# Mutating a minibinder against a DNA alkylation repair protein

The target is a DNA alkylation repair protein from Eubacteriales.

Target sequence: MNINEKMFEFKNEDDAIAMSLYMRNKFKFLGIKSPKRKEIFKQIFENFKNNKEIDKEFVVKFFNKDYREFQYIAIDYLIKMKKYFLKDDIFFIKDLIITKSWWDTVDLIASNLLGEICKKYPSLIDEQIVFWINDENMWLRRSSIIFQLRYKENTNLEILQKSIESNIDDDEFFIQKAIGWALREYSKTDYKWVLNFINNHNLSKLSKREAEKYIKRGEFS

Starting binder sequence: DDDEDLVFLIADFFGYSPAEAAASPGDDSDIDAILEAYDALDDIYYELLLDDDDDDDDDDFEDLDDEFYDAWDALKDAMERYAERRR

Folding the sequences together gives this model.
Amino acid sequence: MNINEKMFEFKNEDDAIAMSLYMRNKFKFLGIKSPKRKEIFKQIFENFKNNKEIDKEFVVKFFNKDYREFQYIAIDYLIKMKKYFLKDDIFFIKDLIITKSWWDTVDLIASNLLGEICKKYPSLIDEQIVFWINDENMWLRRSSIIFQLRYKENTNLEILQKSIESNIDDDEFFIQKAIGWALREYSKTDYKWVLNFINNHNLSKLSKREAEKYIKRGEFS
Amino acid sequence: DDDEDLVFLIADFFGYSPAEAAASPGDDSDIDAILEAYDALDDIYYELLLDDDDDDDDDDFEDLDDEFYDAWDALKDAMERYAERRR
Repeated sequence: MNINEKMFEFKNEDDAIAMSLYMRNKFKFLGIKSPKRKEIFKQIFENFKNNKEIDKEFVVKFFNKDYREFQYIAIDYLIKMKKYFLKDDIFFIKDLIITKSWWDTVDLIASNLLGEICKKYPSLIDEQIVFWINDENMWLRRSSIIFQLRYKENTNLEILQKSIESNIDDDEFFIQKAIGWALREYSKTDYKWVLNFINNHNLSKLSKREAEKYIKRGEFS
Repeated sequence: DDDEDLVFLIADFFGYSPAEAAASPGDDSDIDAILEAYDALDDIYYELLLDDDDDDDDDDFEDLDDEFYDAWDALKDAMERYAERRR
């Protein structure tokens, strides 16, 4: 039984309807929740376990399927294989971000995959990310703001500041949230830098509220 | 009102019509309930997104689970109560 047949074997119509509603009905779902999906993925990954190269044809095939869980499987695969990214794979990651884009896939791709490749190849920040900051596609702009969420002390502050400043007047909910999250997370590393940034910029109400969350809890005295 | 502006932004994201709600300025308790539910949902999703996997390849990538869906439903319920009070 191949993976496609195994996924359809566990289809659940009631869960499919509910899961689709949570995504504003933008995508069809099989109704396979995370525990079962990861169980199925674990069996699939045995066939890739010894490979030292990313199978991009597998990823593209699954990313083009009509059910959202197949995109989640493709991302599960890439997260396991992310240490094998080559520098030019940035263009592949960009294509995934702009394909069937919604917060569920984009956030995982940006924080896990984009973050890892830019950590491995830091020159990509100046070669690629600086252009995503002003892209017409808001998911590339959101990715440019949040890709460093896991970087801590290794955060490139120049690009963090540029990505936020270029998008600070954006009315998009997802952009305002991204700005708030990026500042909130970096406040765990240098809250004084973040406080100074907040005091010297006119953040949206949502961005400021999200950015200050840990500072207002008194977590950094 | 800054908190009411946030409620309208959140409602628009979830597909509710804030124009109907704006006909009668809301009670602060309804607004607080929505923001509290929204903050709970945000905390759950943020932790799922940033869950750092230091374990071997067997590590569970945390994804949308029943806790997330329960928090989503709580926010939805708070928004529906807000909308009903405005009718």

All structures and outcomes here come from computed predictions of the interface, and none has been measured.

## Round 1: W72F

W72F is predicted to be tolerated, and the starting design remains the reference. In binder helix 3, Trp72 lies against the target's Tyr22 and Trp103. The smaller phenylalanine keeps Tyr22 but loses Trp103, which suggests that the extra reach of the indole adds little here.

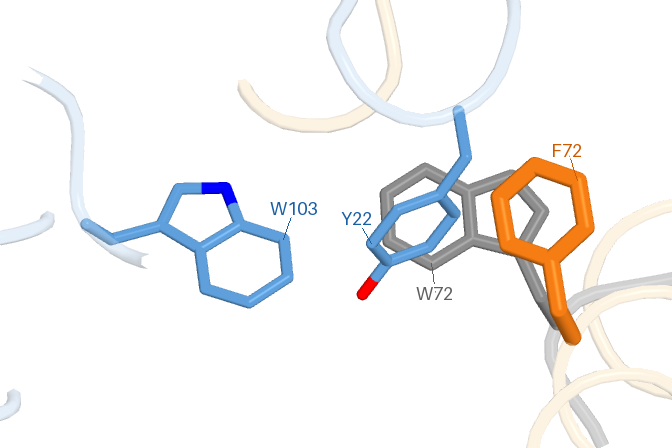
W72F near target Tyr22 and Trp103, with the old side chain in gray, the new one in orange and target residues in blue. Each close-up shows one of several predicted models, with close polar atoms joined by dashes; the text goes by what most predictions agree on, which may be fewer bonds.

## Round 2: F61L

F61L is predicted to improve binding and becomes the reference. Phe61, in helix 3, rests against target Lys38 and forms a backbone hydrogen bond with it. Leu61 instead meets target Pro35, whose nonpolar ring is a natural partner for an aliphatic side chain.

Other contacts move too. Binder Phe14 and Leu41 pick up target Tyr22, while binder Tyr38 stops packing against target Lys177 and Leu206. The benefit may therefore come from how the whole binder settles, as well as from the leucine's own contact.

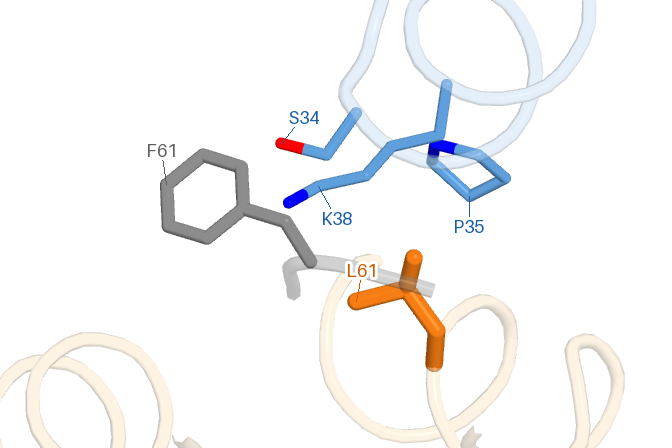
F61L with target Ser34, Pro35 and Lys38, the old binder overlaid on the new pose.

## Round 3: Y46F, D55E and Y69W

With Y46F, D55E and Y69W together, predicted affinity is higher, and all three are carried into the new reference. In helix 2, Phe46 gives up the tyrosine's hydrogen bond to target Glu185, but still packs against that residue and Trp181 and adds Leu149. In helix 3, the larger Trp69 keeps target Met19 and Lys33 and also reaches Tyr22. Loop position 55 has no lasting target contact with either side chain.

Broader nonpolar packing is a plausible explanation, but no single mutation can be credited.

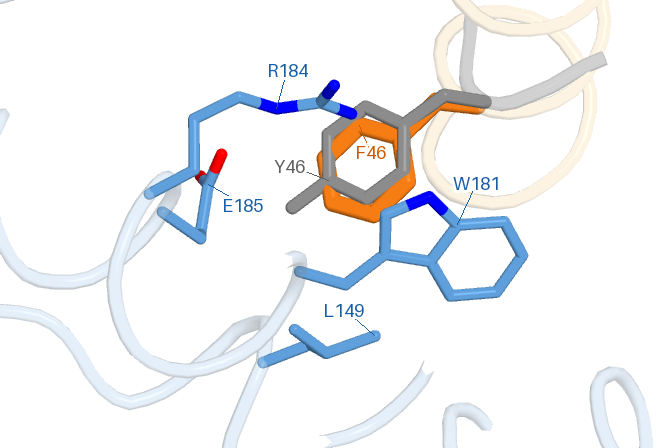
Y46F beside target Leu149, Trp181, Arg184 and Glu185.

## Round 4: L9E

L9E leaves computed binding about where it was, so it is not kept. Leu9, in helix 1, sits against the target's Phe173 and Leu206, whereas glutamate only grazes Phe173 and Gln176. Putting a charge beside a hydrophobic patch often costs something, so this particular leucine contact seems dispensable.

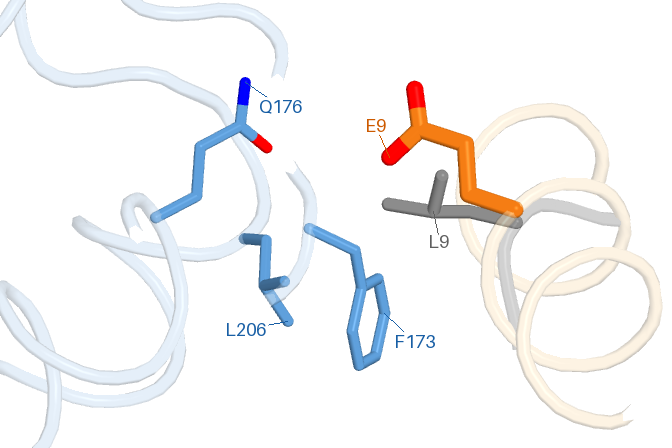
L9E with target Phe173, Gln176 and Leu206.

## Round 5: F13A

F13A is predicted to make little difference, and the reference stands. The helix 1 ring of Phe13 touches target Trp103, Phe173 and Phe174, and alanine retains only Phe173. The backbone hydrogen bond to target Arg24, which needs no particular side chain, survives. Elsewhere, binder Asp52 loses its salt bridge to target Arg150.

The contacts don't explain why removing so much aromatic packing matters so little.

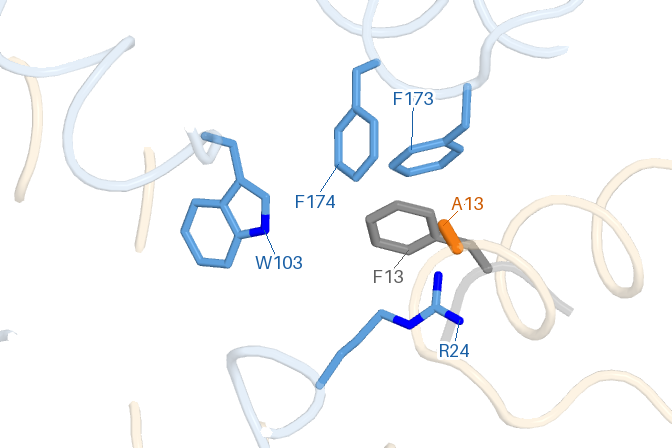
F13A among target Arg24, Trp103, Phe173 and Phe174.

## Round 6: D2E, L41E and W72F

Combining D2E, L41E and W72F is predicted to impair binding, and the set is dropped. In helix 1, Glu2 stays against target Lys205 but lacks the aspartate's salt bridge. In helix 2, Leu41 only brushes target Tyr22, while Glu41 packs against it and forms a hydrogen bond. Phe72 also touches Tyr22, but loses the contact that Trp72 makes with target Leu21 in this reference.

W72F was harmless in round 1, though on a different background. Small losses may be adding up, or the two changes beside Tyr22 may suit each other poorly.

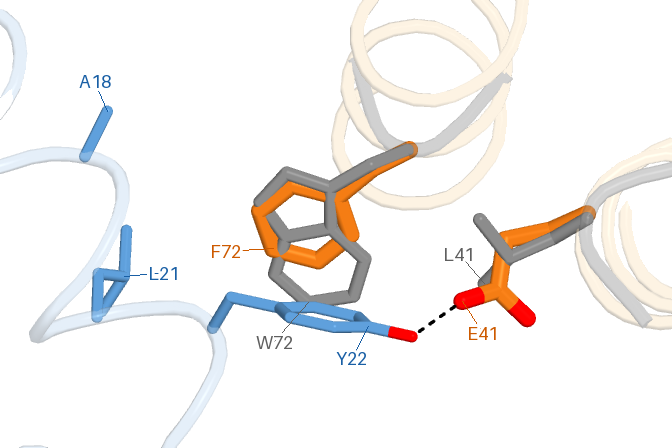
W72F and L41E near target Ala18, Leu21 and Tyr22.

## Round 7: L9E, A22P and L41E

Predicted affinity is essentially unchanged with L9E, A22P and L41E, and none is adopted. Glu9 again trades the leucine's packing for glancing contact with target Phe173 and Gln176. Binder position 22, in a loop, makes no persistent contact as alanine or proline. Glu41 repeats its hydrogen bond to target Tyr22.

Since L41E can be accommodated here, it is unlikely to explain round 6 by itself. Its hydrogen bond brings no evident gain either, perhaps because a carboxylate must shed water to make it.

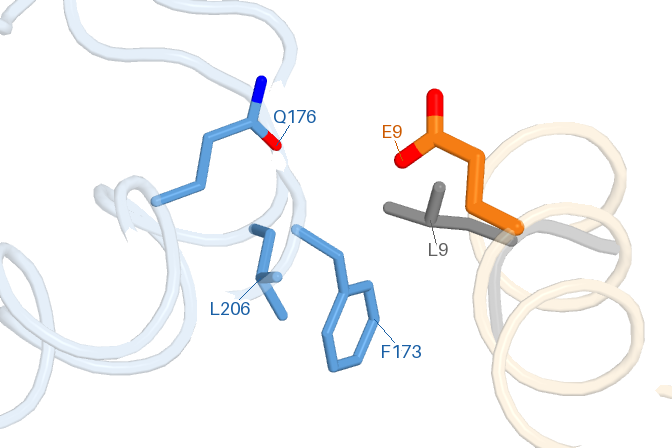
L9E alongside target Phe173, Gln176 and Leu206.

## Round 8: F68L

F68L is predicted to be neutral, leaving the reference as it is. Phe68, in helix 3, packs against target Tyr22, which leucine hardly reaches. Meanwhile binder Leu41 gains contact with Tyr22, and binder Leu49 with target Trp181. Several binder side chains surround Tyr22, so neighbors may make up for the missing ring.

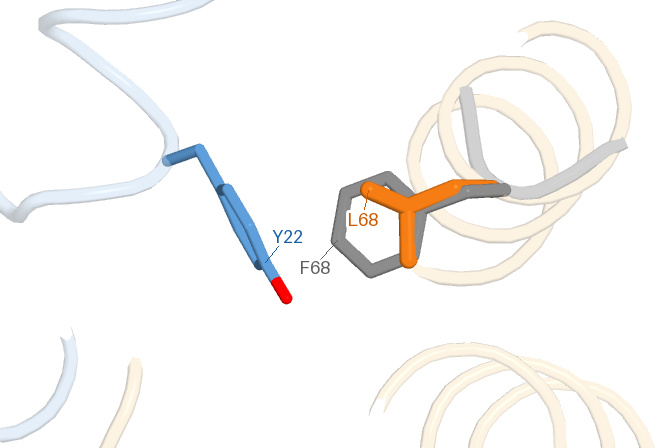
F68L next to target Tyr22.

## Round 9: F14M, D42E and W72R

Computed binding goes down with F14M, D42E and W72R, so they are discarded. Asp42, in helix 2, forms salt bridges with target Lys177 and Arg184 and a hydrogen bond with Trp181, despite the nearby negative charge of Glu210. Glu42 keeps only the Lys177 bridge, suggesting that the same charge on a longer side chain fits this site less well.

In helix 1, Met14 loses the phenylalanine's contact with target Tyr22 and just skims Arg24, and binder Phe13 loses its backbone hydrogen bond to that arginine. Arg72 keeps target Tyr22 but not Leu21. Any of these losses could contribute.

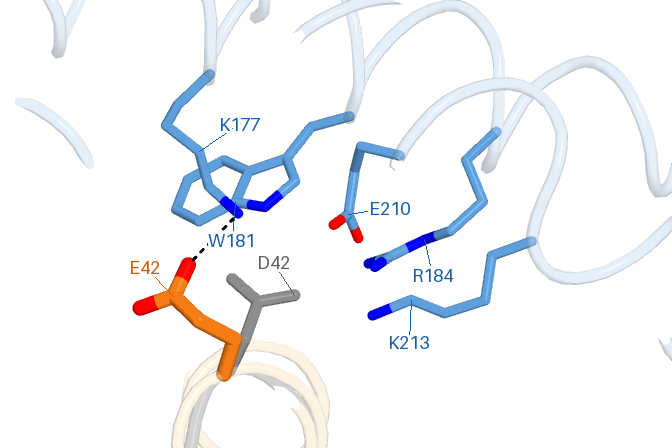
D42E with target Lys177, Trp181, Arg184, Glu210 and Lys213.

## Round 10: D12E, Y16N and D42F

D12E, Y16N and D42F together are predicted to be severely damaging and are not kept. Binder Asp12 in helix 1 and Tyr16 in the following loop only graze target Arg24 and Leu21, respectively, and their replacements make no stable contact.

Phe42 cannot form the aspartate's polar links to target Lys177, Arg184 and Trp181, and lies against Trp103 and Phe173 instead. The binder shifts on the target: its Asp39 takes over the bridge to Lys177, and its Asp2 and Asp5 lose target Lys205. Losing a polar anchor at position 42 is the likeliest cause and would fit round 9, although neither round isolates it.

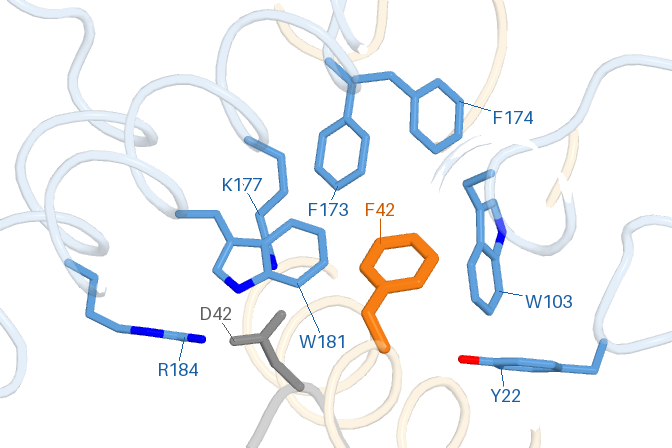
D42F with target Tyr22, Trp103, Phe173, Phe174, Lys177, Trp181 and Arg184.

## Round 11: L48E

Computed binding holds steady with L48E, and the reference is unchanged. Position 48 belongs to helix 2, but neither leucine nor glutamate makes sustained contact with the target. The added charge presumably has little to act on across the interface.

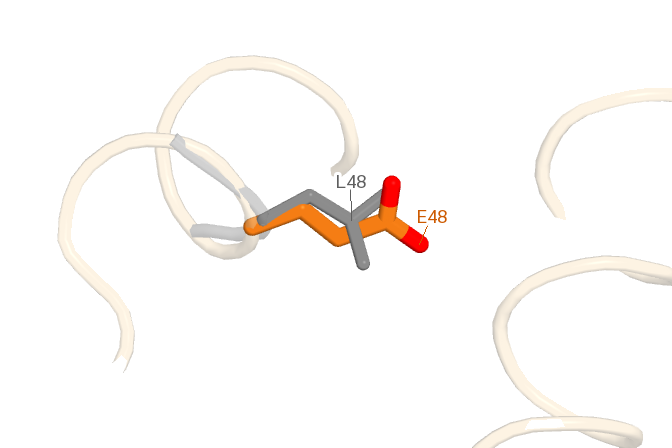
L48E, with no target residue near enough to be drawn.

## Round 12: D2E

On its own, D2E is predicted to be tolerated, though it is not carried forward. As in round 6, Glu2 touches target Lys205 without forming the salt bridge. The bridge from binder Asp52 to target Arg150 also disappears. Neither seems essential, as is common for ion pairs exposed to water, and D2E alone does not account for the drop in round 6.

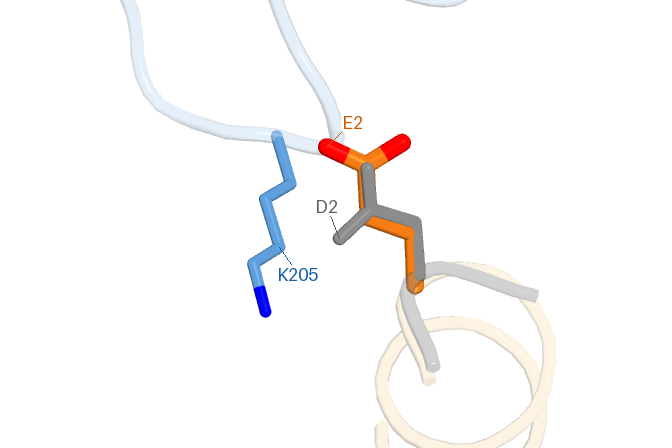
D2E beside target Lys205.

## Round 13: F13A, F46Y and D65E

F13A, F46Y and D65E give about the same predicted affinity as the reference, which stays. Ala13 again keeps target Phe173 and the backbone bond to Arg24. Tyr46 restores the hydrogen bond to target Glu185 and loses Leu149. In helix 3, Glu65 extends the aspartate's contact with target Pro35 to Lys33 and Ser34, while binder Asp2 and Asp5 lose their bridges to target Lys205.

Either ring appears workable at position 46. That casts doubt on Y46F as the sole source of the round 3 gain, although the other mutations here could mask a difference.

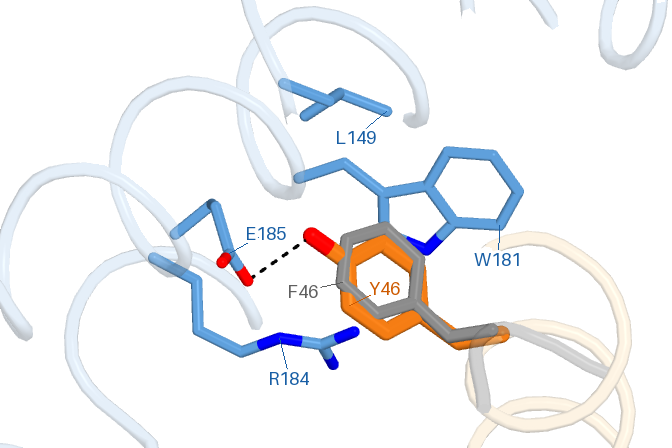
F46Y with target Leu149, Trp181, Arg184 and Glu185.

## Round 14: F14L, D52N and D54Y

Predicted affinity is lower with F14L, D52N and D54Y, and the reference is retained. Like methionine in round 9, Leu14 loses target Tyr22 and only brushes Arg24, and binder Phe13 again loses its backbone bond to Arg24.

In the loop after helix 2, the neutral Asn52 swaps the salt bridge to target Arg150 for a hydrogen bond to Lys38. Asp54 scarcely reaches target Lys80, whereas Tyr54 packs against Asp76, Ile79 and Lys80 and hydrogen bonds to Asp76. These new contacts do not rescue the set. Because the Arg150 bridge has vanished harmlessly before, suspicion falls more on losing Phe14 or rearranging the loop.

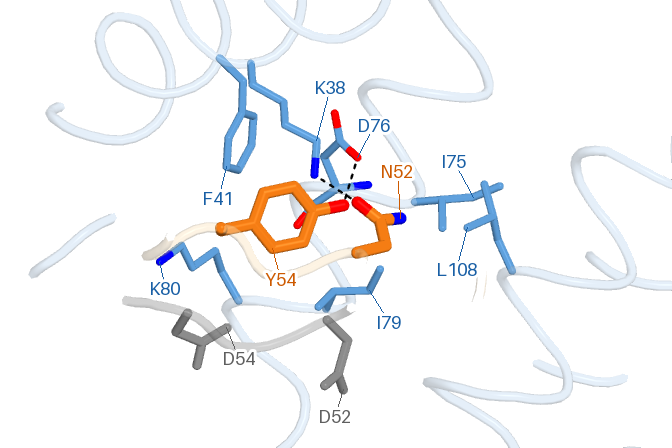
D54Y and D52N with target Lys38, Phe41, Ile75, Asp76, Ile79, Lys80 and Leu108, the old binder overlaid on the new pose.

## Round 15: D2E, L49K and E62D

The combination of D2E, L49K and E62D is predicted to impair binding and is set aside. Leu49, in helix 2, packs against target Asp107 and Leu108 and makes a backbone hydrogen bond to Arg150. Lys49 abandons these for a hydrogen bond to target Ser34. Binder Leu50 moves onto Asp107 and Leu108, giving up its own packing against target Leu149 and Arg150.

Glu2 behaves as it did when tolerated alone, and position 62 in helix 3 keeps target Pro35. L49K is thus the main suspect, probably because a charged side chain is a poor substitute at this nonpolar contact.

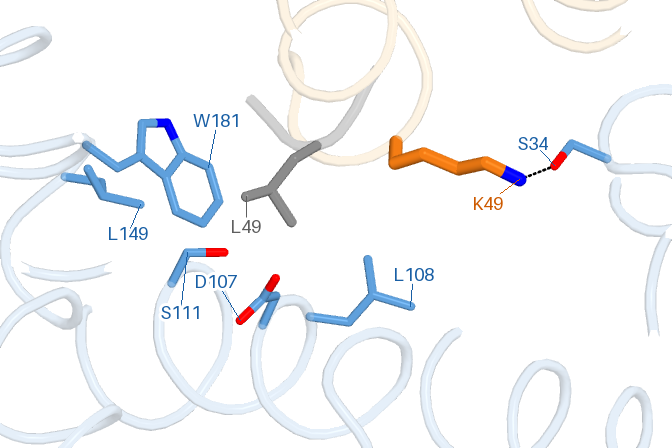
L49K with target Ser34, Asp107, Leu108, Ser111, Leu149 and Trp181.

## The final design

The best design is the round 3 reference. It carries Y46F, D55E, F61L and Y69W, and is predicted to bind better than the start, with a confidently modelled interface.

Final binder sequence: DDDEDLVFLIADFFGYSPAEAAASPGDDSDIDAILEAYDALDDIYFELLLDDDDEDDDDDLEDLDDEFWDAWDALKDAMERYAERRR

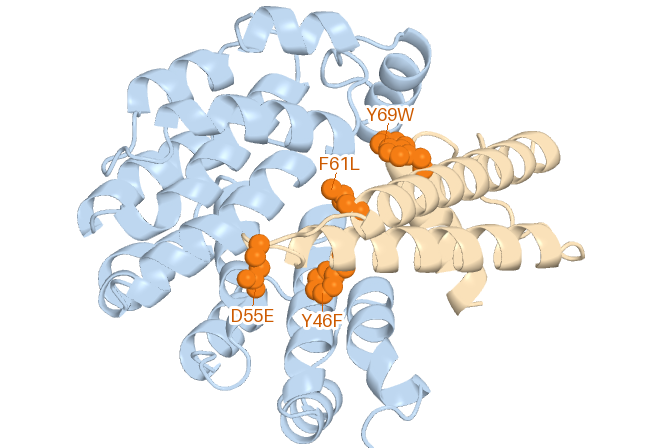
The final complex, with the target in pale blue, the binder in pale orange and side chains that differ from the start as orange spheres.

## What this target wants from a binder

The predictions favor keeping the core of helix 2: a short acidic side chain at binder position 42 for target Lys177, Arg184 and Trp181, an aromatic ring at 46 against Trp181, and leucine at 49 against Leu108. Binder Tyr45, which packs against target Trp103 and Trp181 and hydrogen bonds to Asp107, also looks central but is never mutated.

They also favor leucine over phenylalanine at binder position 61, beside target Pro35, which is the only gain traced to a single mutation. Around target Tyr22, the preferred design has binder Phe14, Trp69 and Trp72, though none is shown to be essential alone. Binder positions 2, 9, 13, 48 and 68 each accept the substitution tried.

The changes to avoid are a longer or nonpolar side chain at binder position 42, lysine at 49 and loss of the ring at 14, bearing in mind that each is seen only alongside other mutations. Mutations that are tolerated separately may also lower predicted binding when combined.